Mutations in an antibody Fv against an MmcQ/YjbR family protein

The target is an MmcQ/YjbR family DNA-binding protein from Acidobacteriota.

Target sequence: MLQWSDFLLREVLDWPNVTSRPMFGMTAVYRGNDIFGVLPRTRAMDTPYSVSFKLFPRNSGLDKALKADPRIIVPDAKQAKWISFELESGDDLPDAVSWFVRAYQLARRPSRPPHRSKDT

Starting Fv, with heavy (HC) and light (LC) chains each numbered sequentially: VH: EVQLQESGPGLVKPGGSLSLSCAASGFTFSDYWMSWVRQTPERGLEWVAYIKPNGNTRYAPSTVKGRFTVSRDNAKNTLYLQMNSLTSEDTAVYYCAAMEPDLLLYFSYWGQGTLVTVSS VL: DIQMTQSPASLSASVGDRVTITCRASENILDNLAWYQQKPGKSPKLLVYNADELLEGVPSRFSGSGSGTDFSLTISSLQPEDFATYYCQHGSIYSITFGSGTKLEIK

The two are predicted to dock like this:
């Protein structure tokens, strides 16, 4: 597992504005100030051989893609933000990278949120 | 405004060499993955290579392997393609393309293209 | 070594028509697919990424759909400026592959 975490970390660190931080037996990856992924070292966020990434918000197309990949662990909780991907061999690494690309894309700061009334 | 401008249109004999360059403006060049894509009527669009800001590269398999070298100068906002051992199969319009960080692995901006002709 | 098969290779249609073009991947590519428009003498223009997300500034009559191996681009009401060649593209960190293109012509 550690070997696969190191591979994914090296790949993701090449992406624009990505940094990493230690996190209680794991490595967290950030785009700017936005965490988008967690790689296991001595601990994992889900199963011992899984990596985790933040996929929020999701549209119906992304939900369909998640359901189509049997290595994806989707929590039963509605609107769960953190999704895990089970690695069985090094051959799974390219698809794990593809999921991290999606998490990275979603980590970008929105251009402008709707203005909230100060009466609320 | 984003602009990508290829240089070095050329007629080259088989077995010859040619260097292409692409001047970029209107974006932070050192944040972008940069790519070369070529096009013919018969083969359509064909990805050649990309290069990350840190200089790490990936090349399409097949006929370009070992003959083409992509490089970049982040201080000059310039992308380069060195082409060696050219054959008639390398005759194409060559595009410089930028891969926006939010659209990683897709081509957000394209140059106008430059024609490379390999013939006797 | 993923191959992208587009169909049809060409299509004739009238202004106002609804058209759908398809792209099939030789293996599961999740939703890692983009669509480009290219007019004669011009460079390609990105329309759709991640299979179904429209790039900012692309007219809402364009829509993408699909996941896995089967993808489509739909233009709900064809406009004169939409007559062009359309390419799909798969991308990964290891390889990038374009479809063969679909030429959309005025009837």
């Amino acid at each position: 597992m550690l070997q696969w975490s190191d591979f994914l970390l090296r790949e993701v660190l090449d992406w624009p504005n990505v940094t990493s931080r230690p996190m209680f037996g794991m490595t967290a990856v950030y785009r700017g100030n936005d965490i988008f992924g967690v790689l296991p070292r001595t601990r994992a966020m889900d199963t011992p051989y899984s990596v985790s990434f933040k996929l929020f918000p999701r549209n119906s197309g992304l939900d369909k893609a998640l359901k189509a990949d049997p290595r994806i662990i989707v929590p039963d909780a509605k609107q769960a933000k953190w999704i895990s991907f089970e690695l069985e061999s090094g051959d799974d690494l390219p698809d794990a990278v593809s999921w991290f690309v999606r998490a990275y894309q979603l980590a970008r700061r929105p251009s402008r949120p709707p203005h909230r009334s100060k009466d609320t | 405004e984003v602009q990508l401008q290829e240089s070095g249109p050329g007629l080259v004999k088989p077995g010859g060499s040619l260097s292409l360059s692409c001047a970029a403006s209107g974006f932070t060049f050192s944040d972008y993955w940069m790519s070369w894509v070529r096009q013919t009527p018969e083969r359509g669009l064909e990805w050649v290579a990309y290069i990350k800001p840190n200089g790490n590269t990936r090349y399409a398999p097949s006929t370009v392997k070992g003959r083409f070298t992509v490089s970049r100068d982040n201080a000059k906002n310039t992308l380069y393609l060195q082409m060696n051992s050219l054959t008639s199969e390398d005759t194409a319009v060559y595009y410089c393309a930028a891969m926006e960080p939010d659209l990683l692995l897709y081509f957000s901006y394209w140059g106008q293209g430059t024609l490379v002709t390999v013939s006797s | 070594d993923i191959q992208m098969t587009q169909s049809p290779a060409s299509l004739s249609a009238s202004v106002g028509d609804r058209v759908t073009i398809t792209c099939r991947a030789s293996e599961n590519i999740l939703d890692n697919l983009a669509w480009y428009q290219q007019k004669p003498g011009k460079s390609p223009k990105l329309l759709v990424y991640n299979a179904d997300e429209l790039l900012e500034g692309v007219p809402s009559r364009f829509s993408g759909s699909g996941s896995g191996t089967d993808f489509s681009l739909t233009i709900s009401s064809l406009q004169p400026e939409d007559f062009a060649t359309y390419y799909c593209q798969h991308g990964s960190i290891y390889s990038i592959t374009f479809g063969s293109g679909t030429k959309l012509e005025i009837k």

All structures and binding effects here are computed predictions, not experimental measurements.

Design 1. HC N54G + HC L105D changes an asparagine that hydrogen-bonds to target D14 and a leucine that grazes target V101. The variant shows a large predicted loss in affinity. HC G54 and N56 both lack their former bonds to D14, while HC D105 puts a charge beside a hydrophobic valine. Either could be costly.

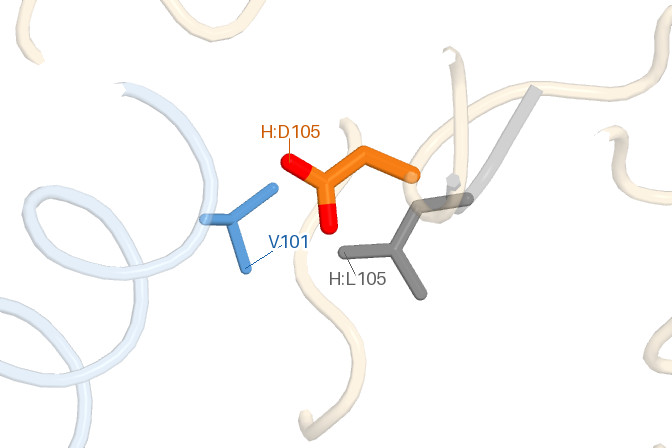
HC L105D beside target V101, with the old side chain gray, the new one orange and target residues blue. Here and below, any dashes link polar atoms that lie close in one sampled model; some don't hold up in repeat predictions, and the text doesn't count them.

Design 2. LC L30I alters a CDR-L1 leucine resting against target W99. Predicted binding is higher, making this the running best. Isoleucine keeps W99 and adds target A65 and D95, so the same bulk, branched differently, seems to fit this surface better.

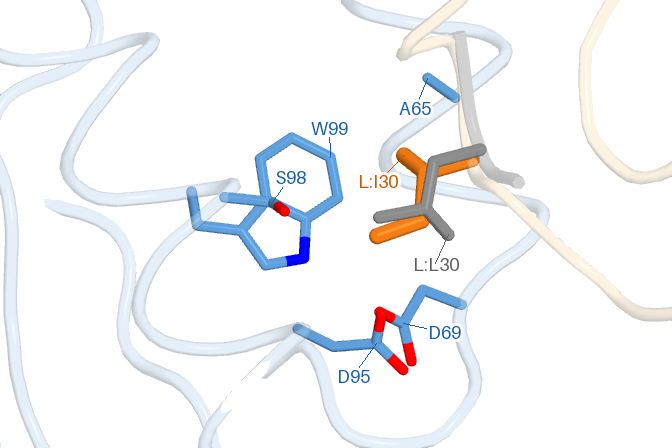
LC L30I with target A65, D95 and W99.

Design 3. LC I30V + LC L55Q shortens that isoleucine and replaces a leucine with no stable target contact. The variant is predicted to bind far less avidly than the running best. The pose shifts, LC V30 holds only target A65, and LC Q55 makes no lasting contact. Lost packing on target W99 is a plausible cause, though the mutations are not separated.

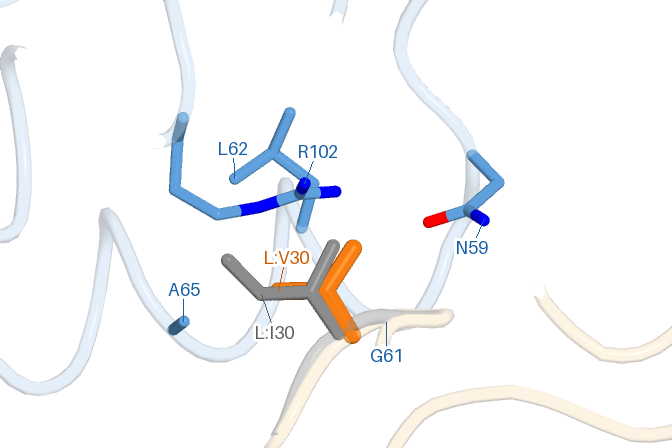
LC I30V near target L62, A65 and R102, with the old binder superposed on the new pose.

Design 4. HC K52R + LC E56D changes a lysine salt-bridged to target E11 and D14, and a glutamate clear of the interface. Modelled binding is improved, and both mutations join the running best. HC R52 keeps both bridges in a shifted pose, where HC L105 packs against target V101 and the HC L103 backbone takes over a bond to target Q105. Arginine's broad guanidinium may suit the paired carboxylates, but LC D56, though still out of contact, could contribute.

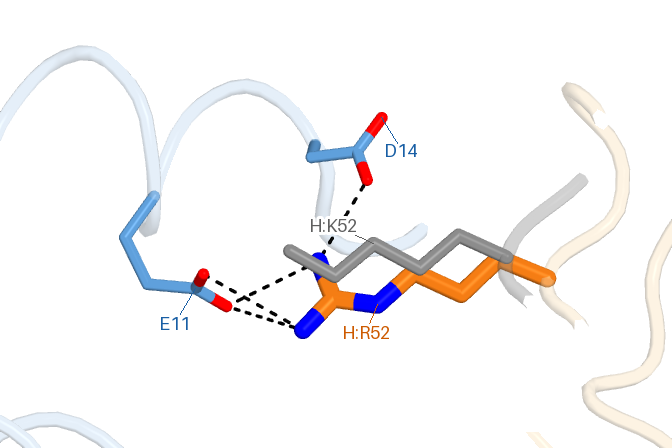
HC K52R with target E11 and D14.

Design 5. LC N32Q lengthens a residue that now only brushes target S98 and R102. With it, the binder is expected to outbind the running best, and it is carried forward. The extra methylene apparently lets the amide reach the S98 backbone for a hydrogen bond. LC I93 also trades target E11 for the more hydrophobic W15 and V101.

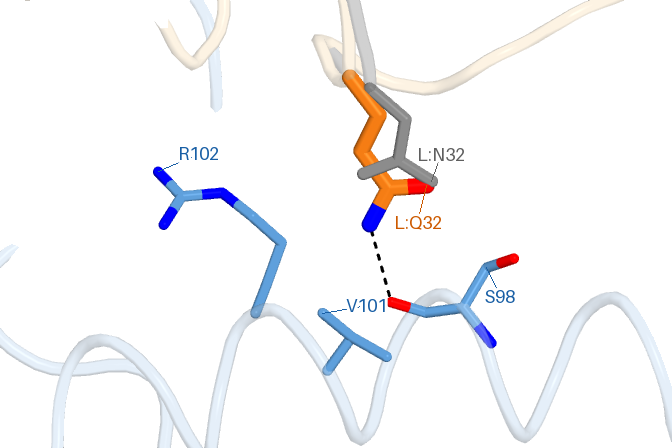
LC N32Q with target S98, V101 and R102.

Design 6. LC N50G removes a side chain that lies against target R102 and hydrogen-bonds to target Q105. The model predicts a loss in affinity. Glycine makes neither contact, and LC Q32 leaves the target S98 backbone for Q105. The asparagine probably both grips this helix and keeps its neighbour in place.

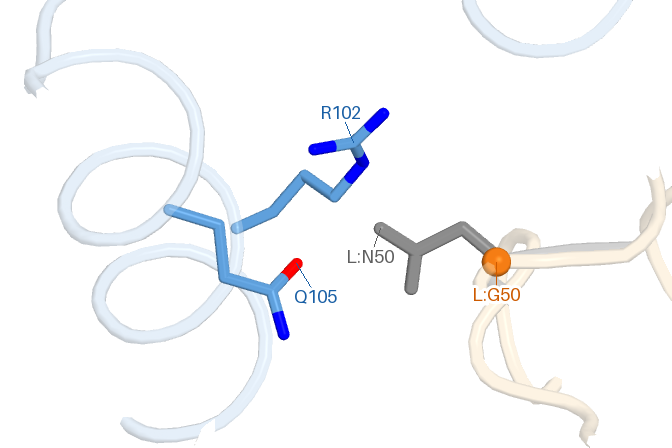
LC N50G with target R102 and Q105.

Design 7. LC N28I + LC I93R changes an asparagine skimming target A68 and an isoleucine packed against target W15, V97 and V101. Predicted binding is much lower. LC I28 remains marginal. LC R93 gains a salt bridge to target E11 but loses V101, and HC W33 comes off W15. Charge may disrupt this hydrophobic cluster, although neither mutation is tested alone.

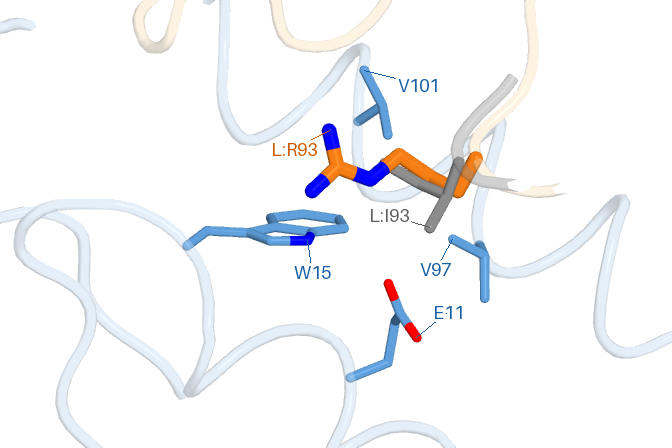
LC I93R with target E11, W15, V97 and V101.

Design 8. HC R52P + LC D56E replaces the arginine bridging target E11 and D14 and restores the original, noncontacting glutamate. The variant is predicted to bind less avidly than the running best. Proline barely reaches D14, and the lost salt bridges seem the likeliest cause, despite new contacts from HC W33 to target D14 and P16.

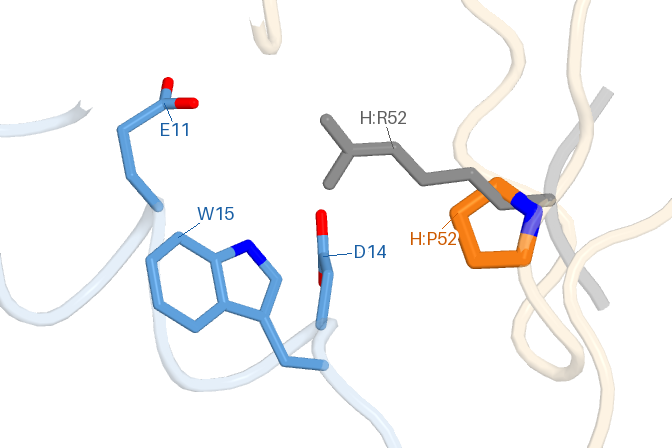
HC R52P with target E11, D14 and W15.

Design 9. LC L55A trims a CDR-L2 leucine with no persistent hold on the target. Predicted binding is preserved, and the running best stands. Alanine also stays out of contact, so the leucine's bulk appears dispensable.

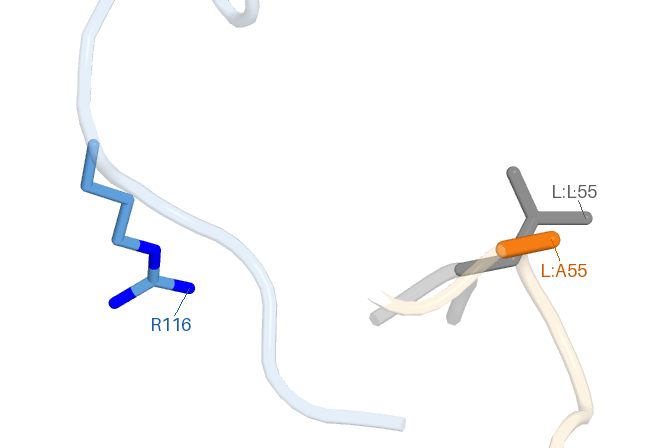
LC L55A with target R116.

Design 10. HC N56Y replaces one of the hydrogen-bond partners of target D14. The binder is expected to track the running best closely, and the mutation is not kept. Tyrosine only grazes D14, but HC R52 and N54 still engage it, which may make a third partner unnecessary.

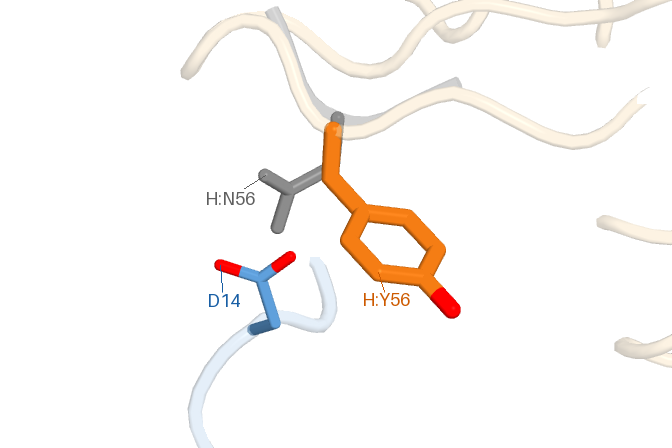
HC N56Y with target D14.

Design 11. LC D56Y puts an aromatic ring where aspartate has no regular target contact. The model predicts essentially no change in affinity, so aspartate stays. Tyrosine reaches target P113, but this contact near the C-terminus seems to add little.

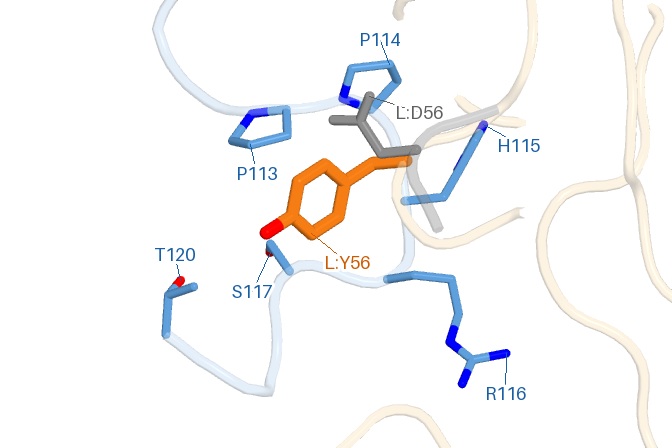
LC D56Y with target P113, P114, H115 and R116.

Design 12. HC L104S + LC L55D changes a CDR-H3 leucine nestled against target W15, P16 and Y104, along with the noncontacting LC leucine. Predicted binding is much lower. Serine merely brushes target Q105 and the pose shifts. HC L103 takes over W15 and Y104, but HC W33, D102 and L105 lose contacts. Removing a hydrophobic anchor is the natural explanation, though LC D55 could do harm without touching the target.

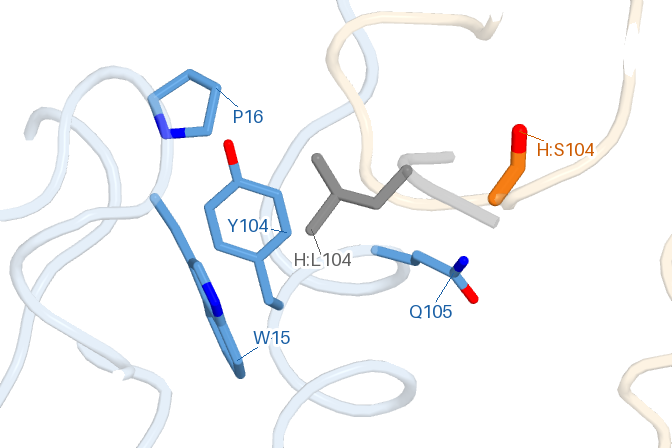
HC L104S with target W15, P16, Y104 and Q105.

Design 13. HC L105Y enlarges the leucine packed against target V101. The variant is predicted to bind less avidly than the running best. Tyrosine makes only glancing contact with target E11 and V101, while HC L104 loses target P16 and LC I30 loses target A65 and S98. Together with design 1, this suggests a preference for an aliphatic side chain.

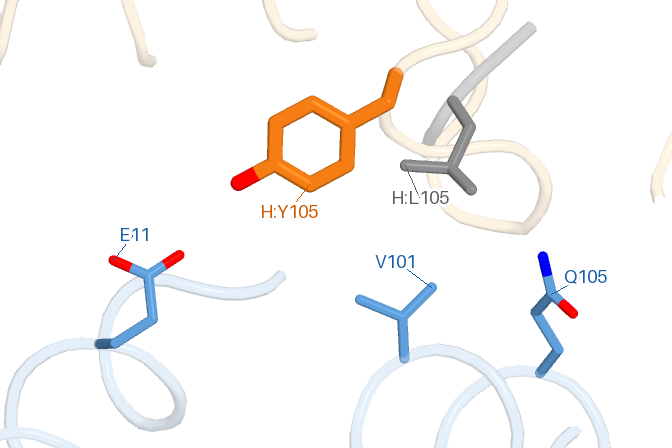
HC L105Y with target E11, V101 and Q105.

Design 14. HC N54G + HC P101Y changes the asparagine bonded to target D14 and a proline that rests on target P16, its backbone bonded to target Y104. Modelled binding is preserved, and neither mutation is kept. Both hydrogen bonds go, while tyrosine maintains the P16 packing. Tolerance of N54G here points toward HC L105D as the problem in design 1, although the backgrounds differ and tyrosine could be compensating.

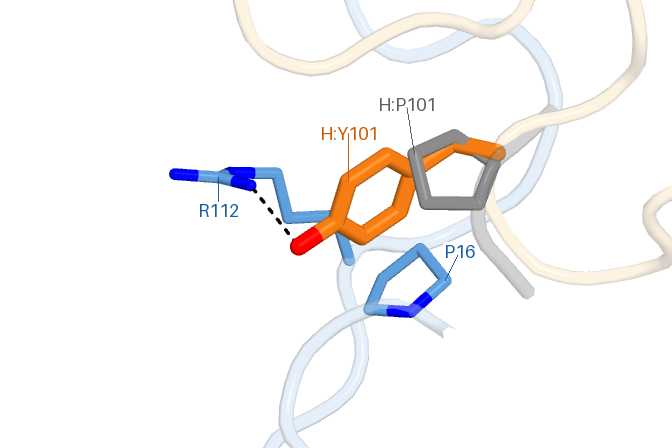
HC P101Y with target P16 and R112.

Design 15. LC I30T puts a smaller, polar residue where isoleucine contacts target A65, S98 and W99. The binder is expected to underperform the running best. Threonine keeps A65 and W99 but loses S98. Since it shares isoleucine's beta branch, as valine does, the site probably needs the full hydrophobic length too.

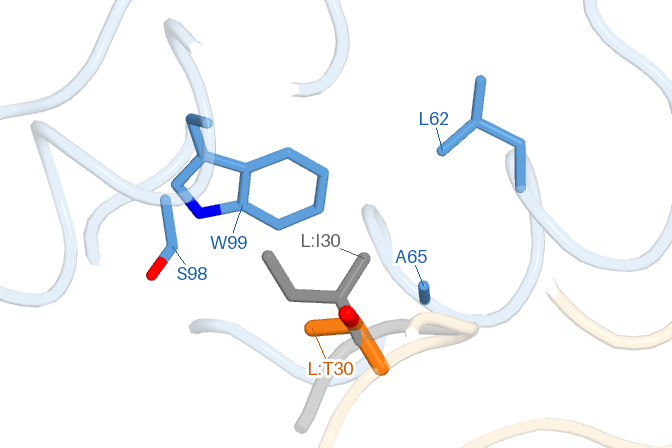
LC I30T with target L62, A65, S98 and W99.

Design 16. HC D102Y replaces the aspartate salt-bridged to target R31. The model predicts essentially no change in affinity, so aspartate stays. Tyrosine spreads across target P16, N17, R31 and Y104, and this packing may offset the lost charge pair.

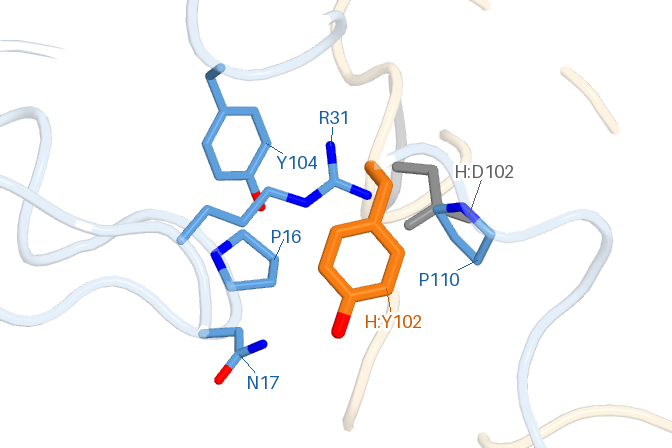
HC D102Y with target P16, N17, R31 and Y104.

The best overall is design 5, carrying HC K52R + LC L30I + LC N32Q + LC E56D. It is predicted to bind far better than the starting Fv, with a confidently modelled interface.

Final sequence: VH: EVQLQESGPGLVKPGGSLSLSCAASGFTFSDYWMSWVRQTPERGLEWVAYIRPNGNTRYAPSTVKGRFTVSRDNAKNTLYLQMNSLTSEDTAVYYCAAMEPDLLLYFSYWGQGTLVTVSS VL: DIQMTQSPASLSASVGDRVTITCRASENIIDQLAWYQQKPGKSPKLLVYNADELLDGVPSRFSGSGSGTDFSLTISSLQPEDFATYYCQHGSIYSITFGSGTKLEIK

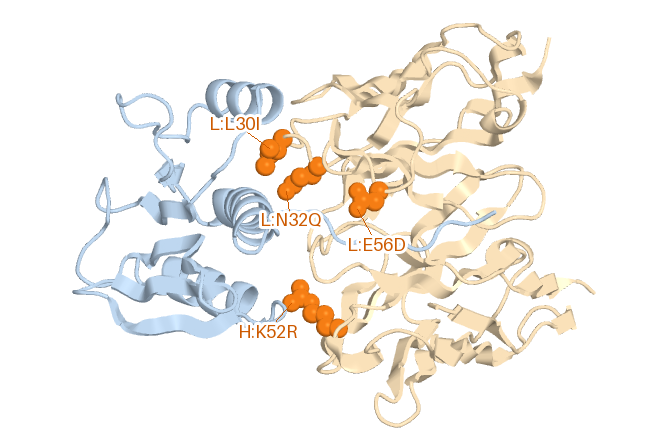
The final complex, with the target pale blue, the binder pale orange and side chains that differ from the start as orange spheres.

The predictions favor aliphatic side chains at HC 104, HC 105 and LC 93, covering the target patch formed by W15, P16, V97, V101 and Y104, plus isoleucine at LC 30 against target A65, S98 and W99. Around this packing they favor a positive charge at HC 52, probably arginine, for target E11 and D14, glutamine at LC 32 for the target S98 backbone, and asparagine at LC 50 for target R102 and Q105.

HC 56, HC 102 and LC 56 accept tyrosine, and LC 55 accepts alanine, without predicted gain. The models argue against shrinking LC 30 or LC 50, putting proline at HC 52 or an aromatic ring at HC 105, and placing polar or charged groups in the hydrophobic patch, though the evidence on proline and on patch polarity comes from paired mutations.